Side-chain substitutions in an antibody Fv against an Actinoplanes anti-sigma factor antagonist

An arginine on a helix near the C-terminus marks this site on the Actinoplanes anti-sigma factor antagonist, with an aspartate in the preceding loop and a strand surface alongside. All structures and effects here were computed, and real binding may differ.

Target: MEVVQDRVGDEGYAADSTRITVHAMGGASVVRIIGDLDLAVADRLRTTLEPAIARCPWVIVDLGRAGAVDSVGLGVLVAARQAARRKDGDVLLAATPPFVTSVLRAARLDAVFTTFDTVPRAITFALARG

Starting Fv: VH: EVQLVQSGAEVKKPGASVKVSCKASGYTVTYVLIYWVRQAPGQGLEWIGEIDPWDGRTNFNEKFKSRATLTVDTSTSTAYLELSSLRSEDTAVYYCARDIIDYYWGQGTLVTVSS VL: DIQMTQSPSSLSASVGDRVTITCKASQNKYSLLAWFQQKPGKAPKGLIYSATRLQSGVPSRFSGSGSGTDFTLTISSLQPEDFATYYCQQLYSKPYTFGQGTKVEIK

In silico complex, binder last:
Amino acid sequence: MEVVQDRVGDEGYAADSTRITVHAMGGASVVRIIGDLDLAVADRLRTTLEPAIARCPWVIVDLGRAGAVDSVGLGVLVAARQAARRKDGDVLLAATPPFVTSVLRAARLDAVFTTFDTVPRAITFALARG
Amino acid sequence: EVQLVQSGAEVKKPGASVKVSCKASGYTVTYVLIYWVRQAPGQGLEWIGEIDPWDGRTNFNEKFKSRATLTVDTSTSTAYLELSSLRSEDTAVYYCARDIIDYYWGQGTLVTVSS
Amino acid sequence: DIQMTQSPSSLSASVGDRVTITCKASQNKYSLLAWFQQKPGKAPKGLIYSATRLQSGVPSRFSGSGSGTDFTLTISSLQPEDFATYYCQQLYSKPYTFGQGTKVEIK
Repeated sequence: MEVVQDRVGDEGYAADSTRITVHAMGGASVVRIIGDLDLAVADRLRTTLEPAIARCPWVIVDLGRAGAVDSVGLGVLVAARQAARRKDGDVLLAATPPFVTSVLRAARLDAVFTTFDTVPRAITFALARG
Repeated sequence: EVQLVQSGAEVKKPGASVKVSCKASGYTVTYVLIYWVRQAPGQGLEWIGEIDPWDGRTNFNEKFKSRATLTVDTSTSTAYLELSSLRSEDTAVYYCARDIIDYYWGQGTLVTVSS
Repeated sequence: DIQMTQSPSSLSASVGDRVTITCKASQNKYSLLAWFQQKPGKAPKGLIYSATRLQSGVPSRFSGSGSGTDFTLTISSLQPEDFATYYCQQLYSKPYTFGQGTKVEIK
């Protein structure tokens, strides 16, 4: 089963240029991000991740085209992971840029998230466990 | 059904370039990376690189990075490998494969580089 | 680069035999390893993903086991169509290297 959600300017406002798409992959969902993960995006990221986790507790967040990530964006990811873990799933990070890896380390979250080089690696991990 | 159908055999001179195509069908191409592998006669398999059709990002084996180009045309669901500055050592069968469960491979494209 | 070592490099077996092929990775995590079958003149065919999971349409006589860095492909009762070369591939860290192959020949 496959669900694609590509929302460029879908909220009808100019403050948020980040694109978020969702692709359902049977026993996992891939959430792909182009742009910043910050306060401007936080509500949209949360309302994307919450239904994805409700549908299936294995969620992969593709950070390969992510821009800046601040404490608000990280907070949304942590909360999503906690929700997924309560359902015996996880939020996995894929294609994490070096600067995001540094942000995770500085926040002492580098051991909290399981990370992968690429989206297919994370999908394979999730599907093998789901 | 999932299929990867590659272009036909090529004969090239040293120093030339080759472009191999790989047409995917039976699945949504944008969700799944395509990777390329080659096999010299009587030899094992060597990973060349991969492309994510969603945004065109690529990863390469460093051995090939300076000579290899990977592209995808999502409107035709066709991936391409271009290898430049060919040498006789590049004589091999070149395969495309989708990079996820269930793994499917193209039929292979023989590239012969001879003087 | 991650080194992949298969054992044995070749073996001879009869129809009905139990065949075991091993693959040792210098490094792996999360069991990111696949097994492929290749017959002469043909493309590789996927058998196993994530070290232990059978690909769709692959006969149940094939199984994968192992974790960490030591992995095994088993064919419980060899069939005539199973005479081929088998490769493991690590998919943990690029370049995504293959083992050197194990040729399974008819005795």

Binder residues are labelled HC (heavy chain) or LC (light chain) and numbered sequentially along each chain. Unlabelled residues, including that arginine, Arg121, are the target's. Each mutant was made from, and compared with, the running best.

With HC Asp52 to Glu, predicted affinity fell sharply. The aspartate had formed a salt bridge with Arg32, close to the like charge of Asp62. The mutant could not be placed reliably, so I can only suggest that the extra length fitted poorly in these surroundings.

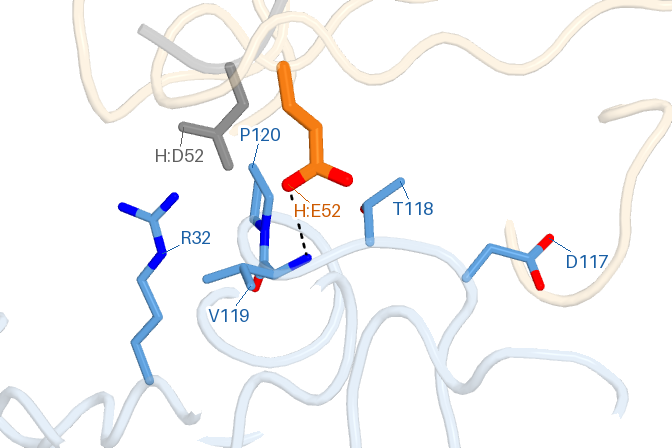
HC Asp52 to Glu near Arg32 and Pro120, with the old side chain gray, the new one orange and target residues blue. In every panel, a dashed line is a polar contact in that particular model; only those that persist from model to model count as bonds in the text.

The model estimated that LC Tyr96 to Arg boosted binding. The tyrosine had only grazed Asp117, Thr118 and Arg121, whereas the arginine formed a salt bridge with Asp117. That apparently outweighed both its closeness to positive Arg121 and a lost backbone hydrogen bond between HC Asp55 and Arg65. It became the running best.

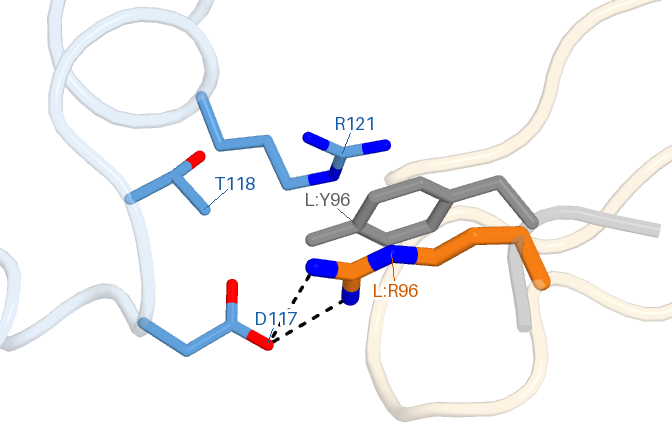
LC Tyr96 to Arg with Asp117, Thr118 and Arg121.

Modelled binding after HC Trp54 to Thr improved, and this was kept too. The tryptophan had lain against Arg32 and Ile34, while threonine hardly reached Arg32. HC Asp52 lost its salt bridge, but HC Tyr31 gained packing on Val30 and Val119 and a hydrogen bond to Asp62. Removing bulk may have let the neighbouring loop settle closer.

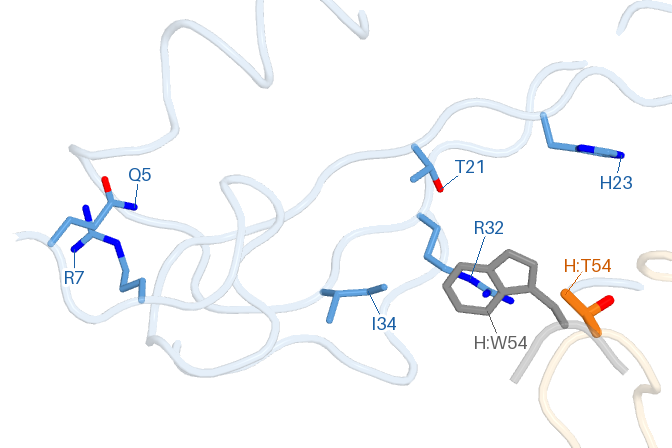
HC Trp54 to Thr near Arg32 and Ile34.

For HC Ile100 to Asp, HC Ile101 to Ser and LC Tyr49 to Arg together, predicted affinity dropped steeply. The original residues had covered Ile123, Leu127 and Ala128 respectively, and the mutant had no dependable pose. Polar groups probably suited this greasy helix face badly, though no single substitution could be blamed.

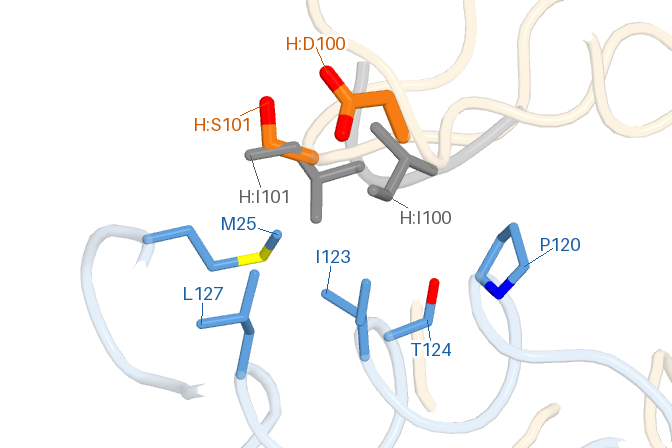
HC Ile100 to Asp and HC Ile101 to Ser near Ile123, Thr124 and Leu127.

The model estimated that combining HC Leu33 to Arg, HC Asp55 to Glu and HC Arg57 to Gly greatly diminished binding. No convincing complex emerged. Plausible costs were putting a charge where leucine had rested on Pro120, beside Arg121, and deleting the HC Arg57 salt bridge to Asp62.

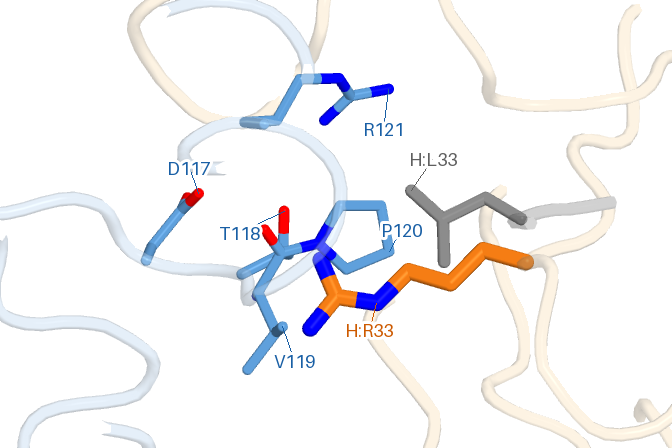
HC Leu33 to Arg, overlaid on the earlier design's pose, near Pro120 and Arg121.

Computed binding after HC Asp99 to Glu deteriorated. Both acids paired with Arg121. LC Leu91 gained a backbone hydrogen bond to that arginine, while LC Arg53 lost its bond to the Ala128 backbone, so the longer acid may have nudged this version of the interface out of position.

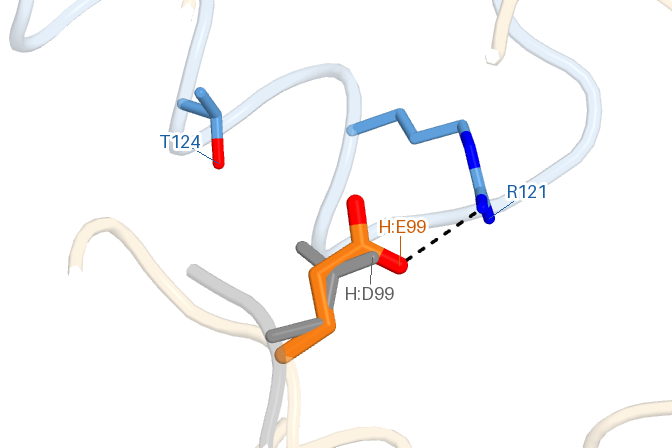
HC Asp99 to Glu with Arg121 and Thr124.

With HC Asp55 to Glu plus LC Leu91 to Ile, predicted affinity went far down. The glutamate kept the salt bridges to Arg32 and Arg65, and the isoleucine still lay against Arg121, adding a backbone hydrogen bond. HC Tyr31 lost its packing on His23, but the contacts hardly explained so large a drop.

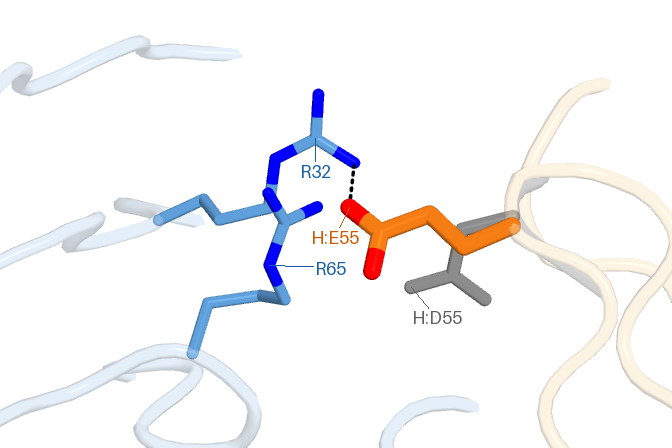
HC Asp55 to Glu with Arg32 and Arg65.

By the model's estimate, HC Ile100 to Met with LC Tyr49 to Asn weakened binding. Methionine kept Ile123 and reached Pro120, but the backbone hydrogen bond to Thr124 disappeared. Asparagine gave up the tyrosine's contact with Ala128, and LC Arg53 lost its hydrogen bond there, suggesting a looser hold on that end of the helix.

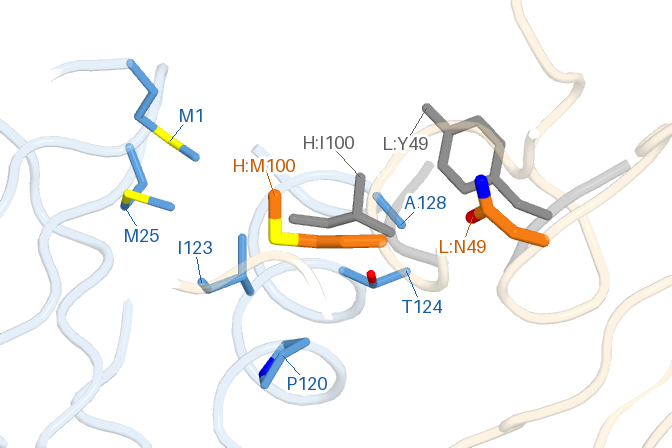
HC Ile100 to Met and LC Tyr49 to Asn near Pro120, Ile123, Thr124 and Ala128.

Predicted binding after LC Ser31 to Thr remained comparable, so the running best stood. Either side chain merely brushed Arg129, and despite some shuffling of nearby contacts, an extra methyl at the rim apparently had little to offer.

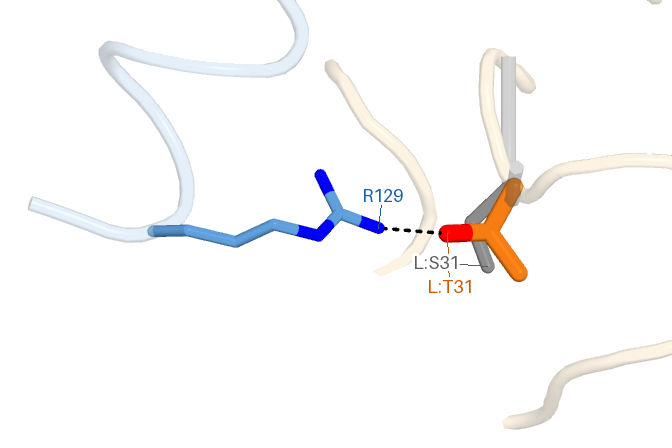
LC Ser31 to Thr beside Arg129.

For HC Ile101 to Leu, the affinity prediction went down. Leucine retained Leu127 and added packing and a backbone hydrogen bond at Thr124. However, HC Ile100 lost its own bond to Thr124 and HC Asp55 lost its salt bridge to Arg32, so in this background the local gain seemed to cost more elsewhere.

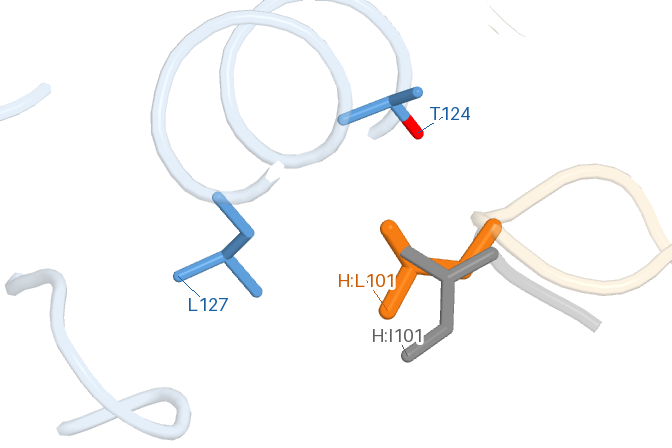
HC Ile101 to Leu with Thr124 and Leu127.

The model estimated that HC Tyr31 to Phe, HC Asp52 to Glu and HC Asp55 to Glu together strengthened binding, and all three were carried forward. Phenylalanine gave up the hydrogen bonds to Arg32 and Asp62 but stayed against His23, Val30, Val119 and Ile123. HC Glu52 lay on Thr118 and Pro120, which the aspartate had scarcely reached, and HC Glu55 kept both salt bridges while packing on Arg32. Both glutamates had appeared in poorer mutants, so context evidently mattered, perhaps including the room left by HC Thr54.

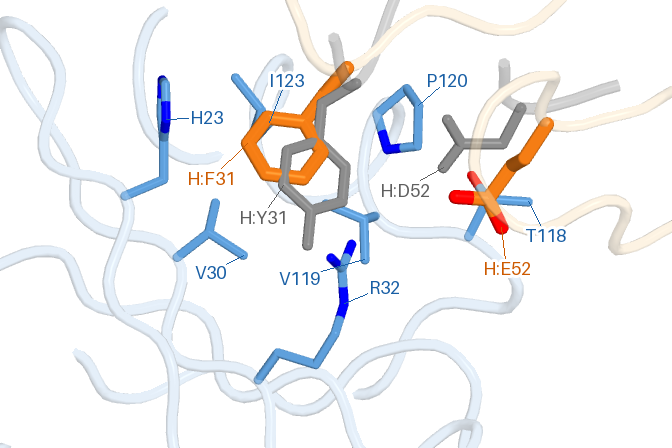
HC Tyr31 to Phe and HC Asp52 to Glu among His23, Val30, Thr118, Val119, Pro120 and Ile123.

Modelled binding after HC Phe31 to Asp, LC Tyr30 to Lys and LC Tyr92 to Gly deteriorated severely. The aspartate left the ring's largely nonpolar patch and touched only Met25. Lysine kept Thr114 and traded Phe125 for Phe116, while glycine lost the tyrosine's packing on Phe116 and hydrogen bond to the Thr115 backbone. Losing so much aromatic surface was the likely cost.

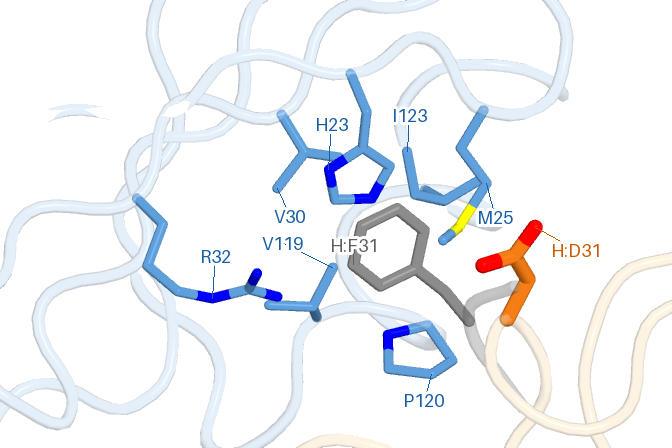
HC Phe31 to Asp near His23, Met25, Val30, Val119 and Ile123.

With LC Lys94 to Thr, predicted affinity declined. Neither residue did more than skim Asp117, but HC Glu50 lost its salt bridge to Arg121 and HC Leu33 slipped off Thr118 and Arg121. The lysine may have supported those contacts indirectly.

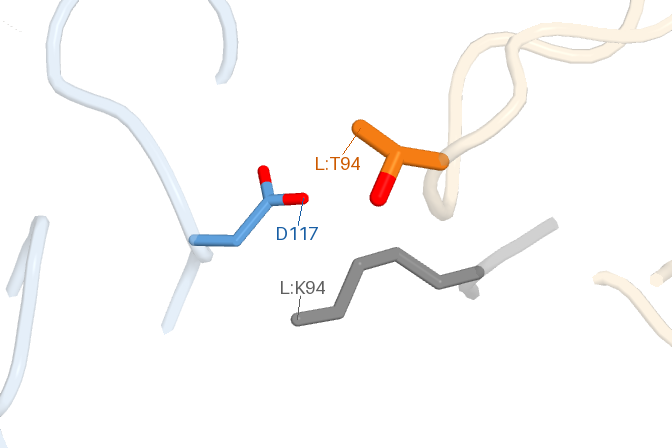
LC Lys94 to Thr beside Asp117.

The model estimated that HC Asp99 to Glu with HC Ile101 to Leu boosted binding, and both were kept. Glutamate added packing to the Arg121 salt bridge, and leucine added packing on Thr124 while retaining the backbone hydrogen bond there and the Leu127 contact. Each had scored worse alone on an earlier background, so either their pairing or the intervening substitutions may have made the difference.

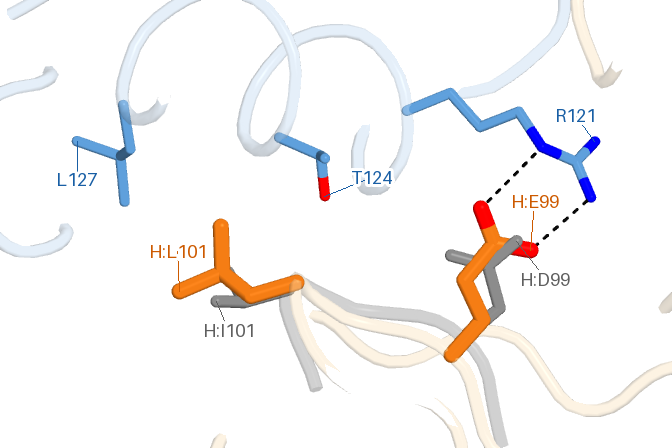
HC Asp99 to Glu and HC Ile101 to Leu with Arg121, Thr124 and Leu127.

That mutant was the best overall, with a confidently modelled interface and much better predicted binding than the start. It carried HC Phe31, HC Glu52, HC Thr54, HC Glu55, HC Glu99, HC Leu101 and LC Arg96.

Final Fv: VH: EVQLVQSGAEVKKPGASVKVSCKASGYTVTFVLIYWVRQAPGQGLEWIGEIEPTEGRTNFNEKFKSRATLTVDTSTSTAYLELSSLRSEDTAVYYCAREILDYYWGQGTLVTVSS VL: DIQMTQSPSSLSASVGDRVTITCKASQNKYSLLAWFQQKPGKAPKGLIYSATRLQSGVPSRFSGSGSGTDFTLTISSLQPEDFATYYCQQLYSKPRTFGQGTKVEIK

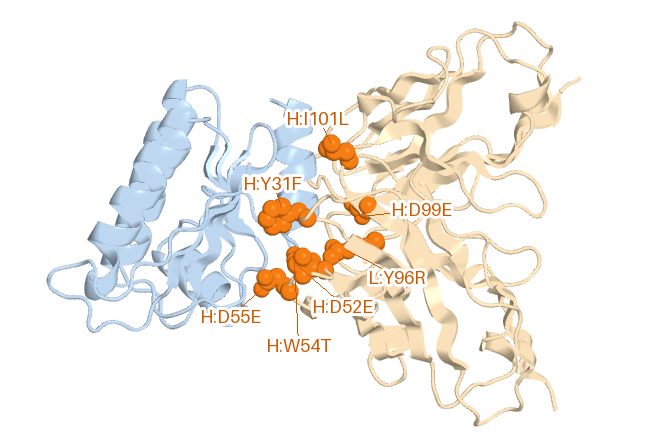
The final complex, with the target pale blue, the binder pale orange and side chains that differ from the start as orange spheres.

The predictions favored surrounding Arg121 with acids at HC 50 and 99 and leucines at HC 33 and LC 91, while LC Arg96 paired with Asp117. They also favored an acid at HC 55 for Arg32 and Arg65, HC Arg57 for Asp62, and a small residue at HC 54. Nonpolar contacts came from an aromatic at HC 31 over Val30 and Val119, aliphatics at HC 100 and 101 along Ile123 and Leu127, and tyrosines at LC 30, 49 and 92. Combinations that made those nonpolar positions charged or small fared poorly, as did replacing LC Lys94 with threonine. Conservative substitutions at HC 52, 55, 99 and 101 appeared in both better and worse mutants, so they needed judging together with their neighbours.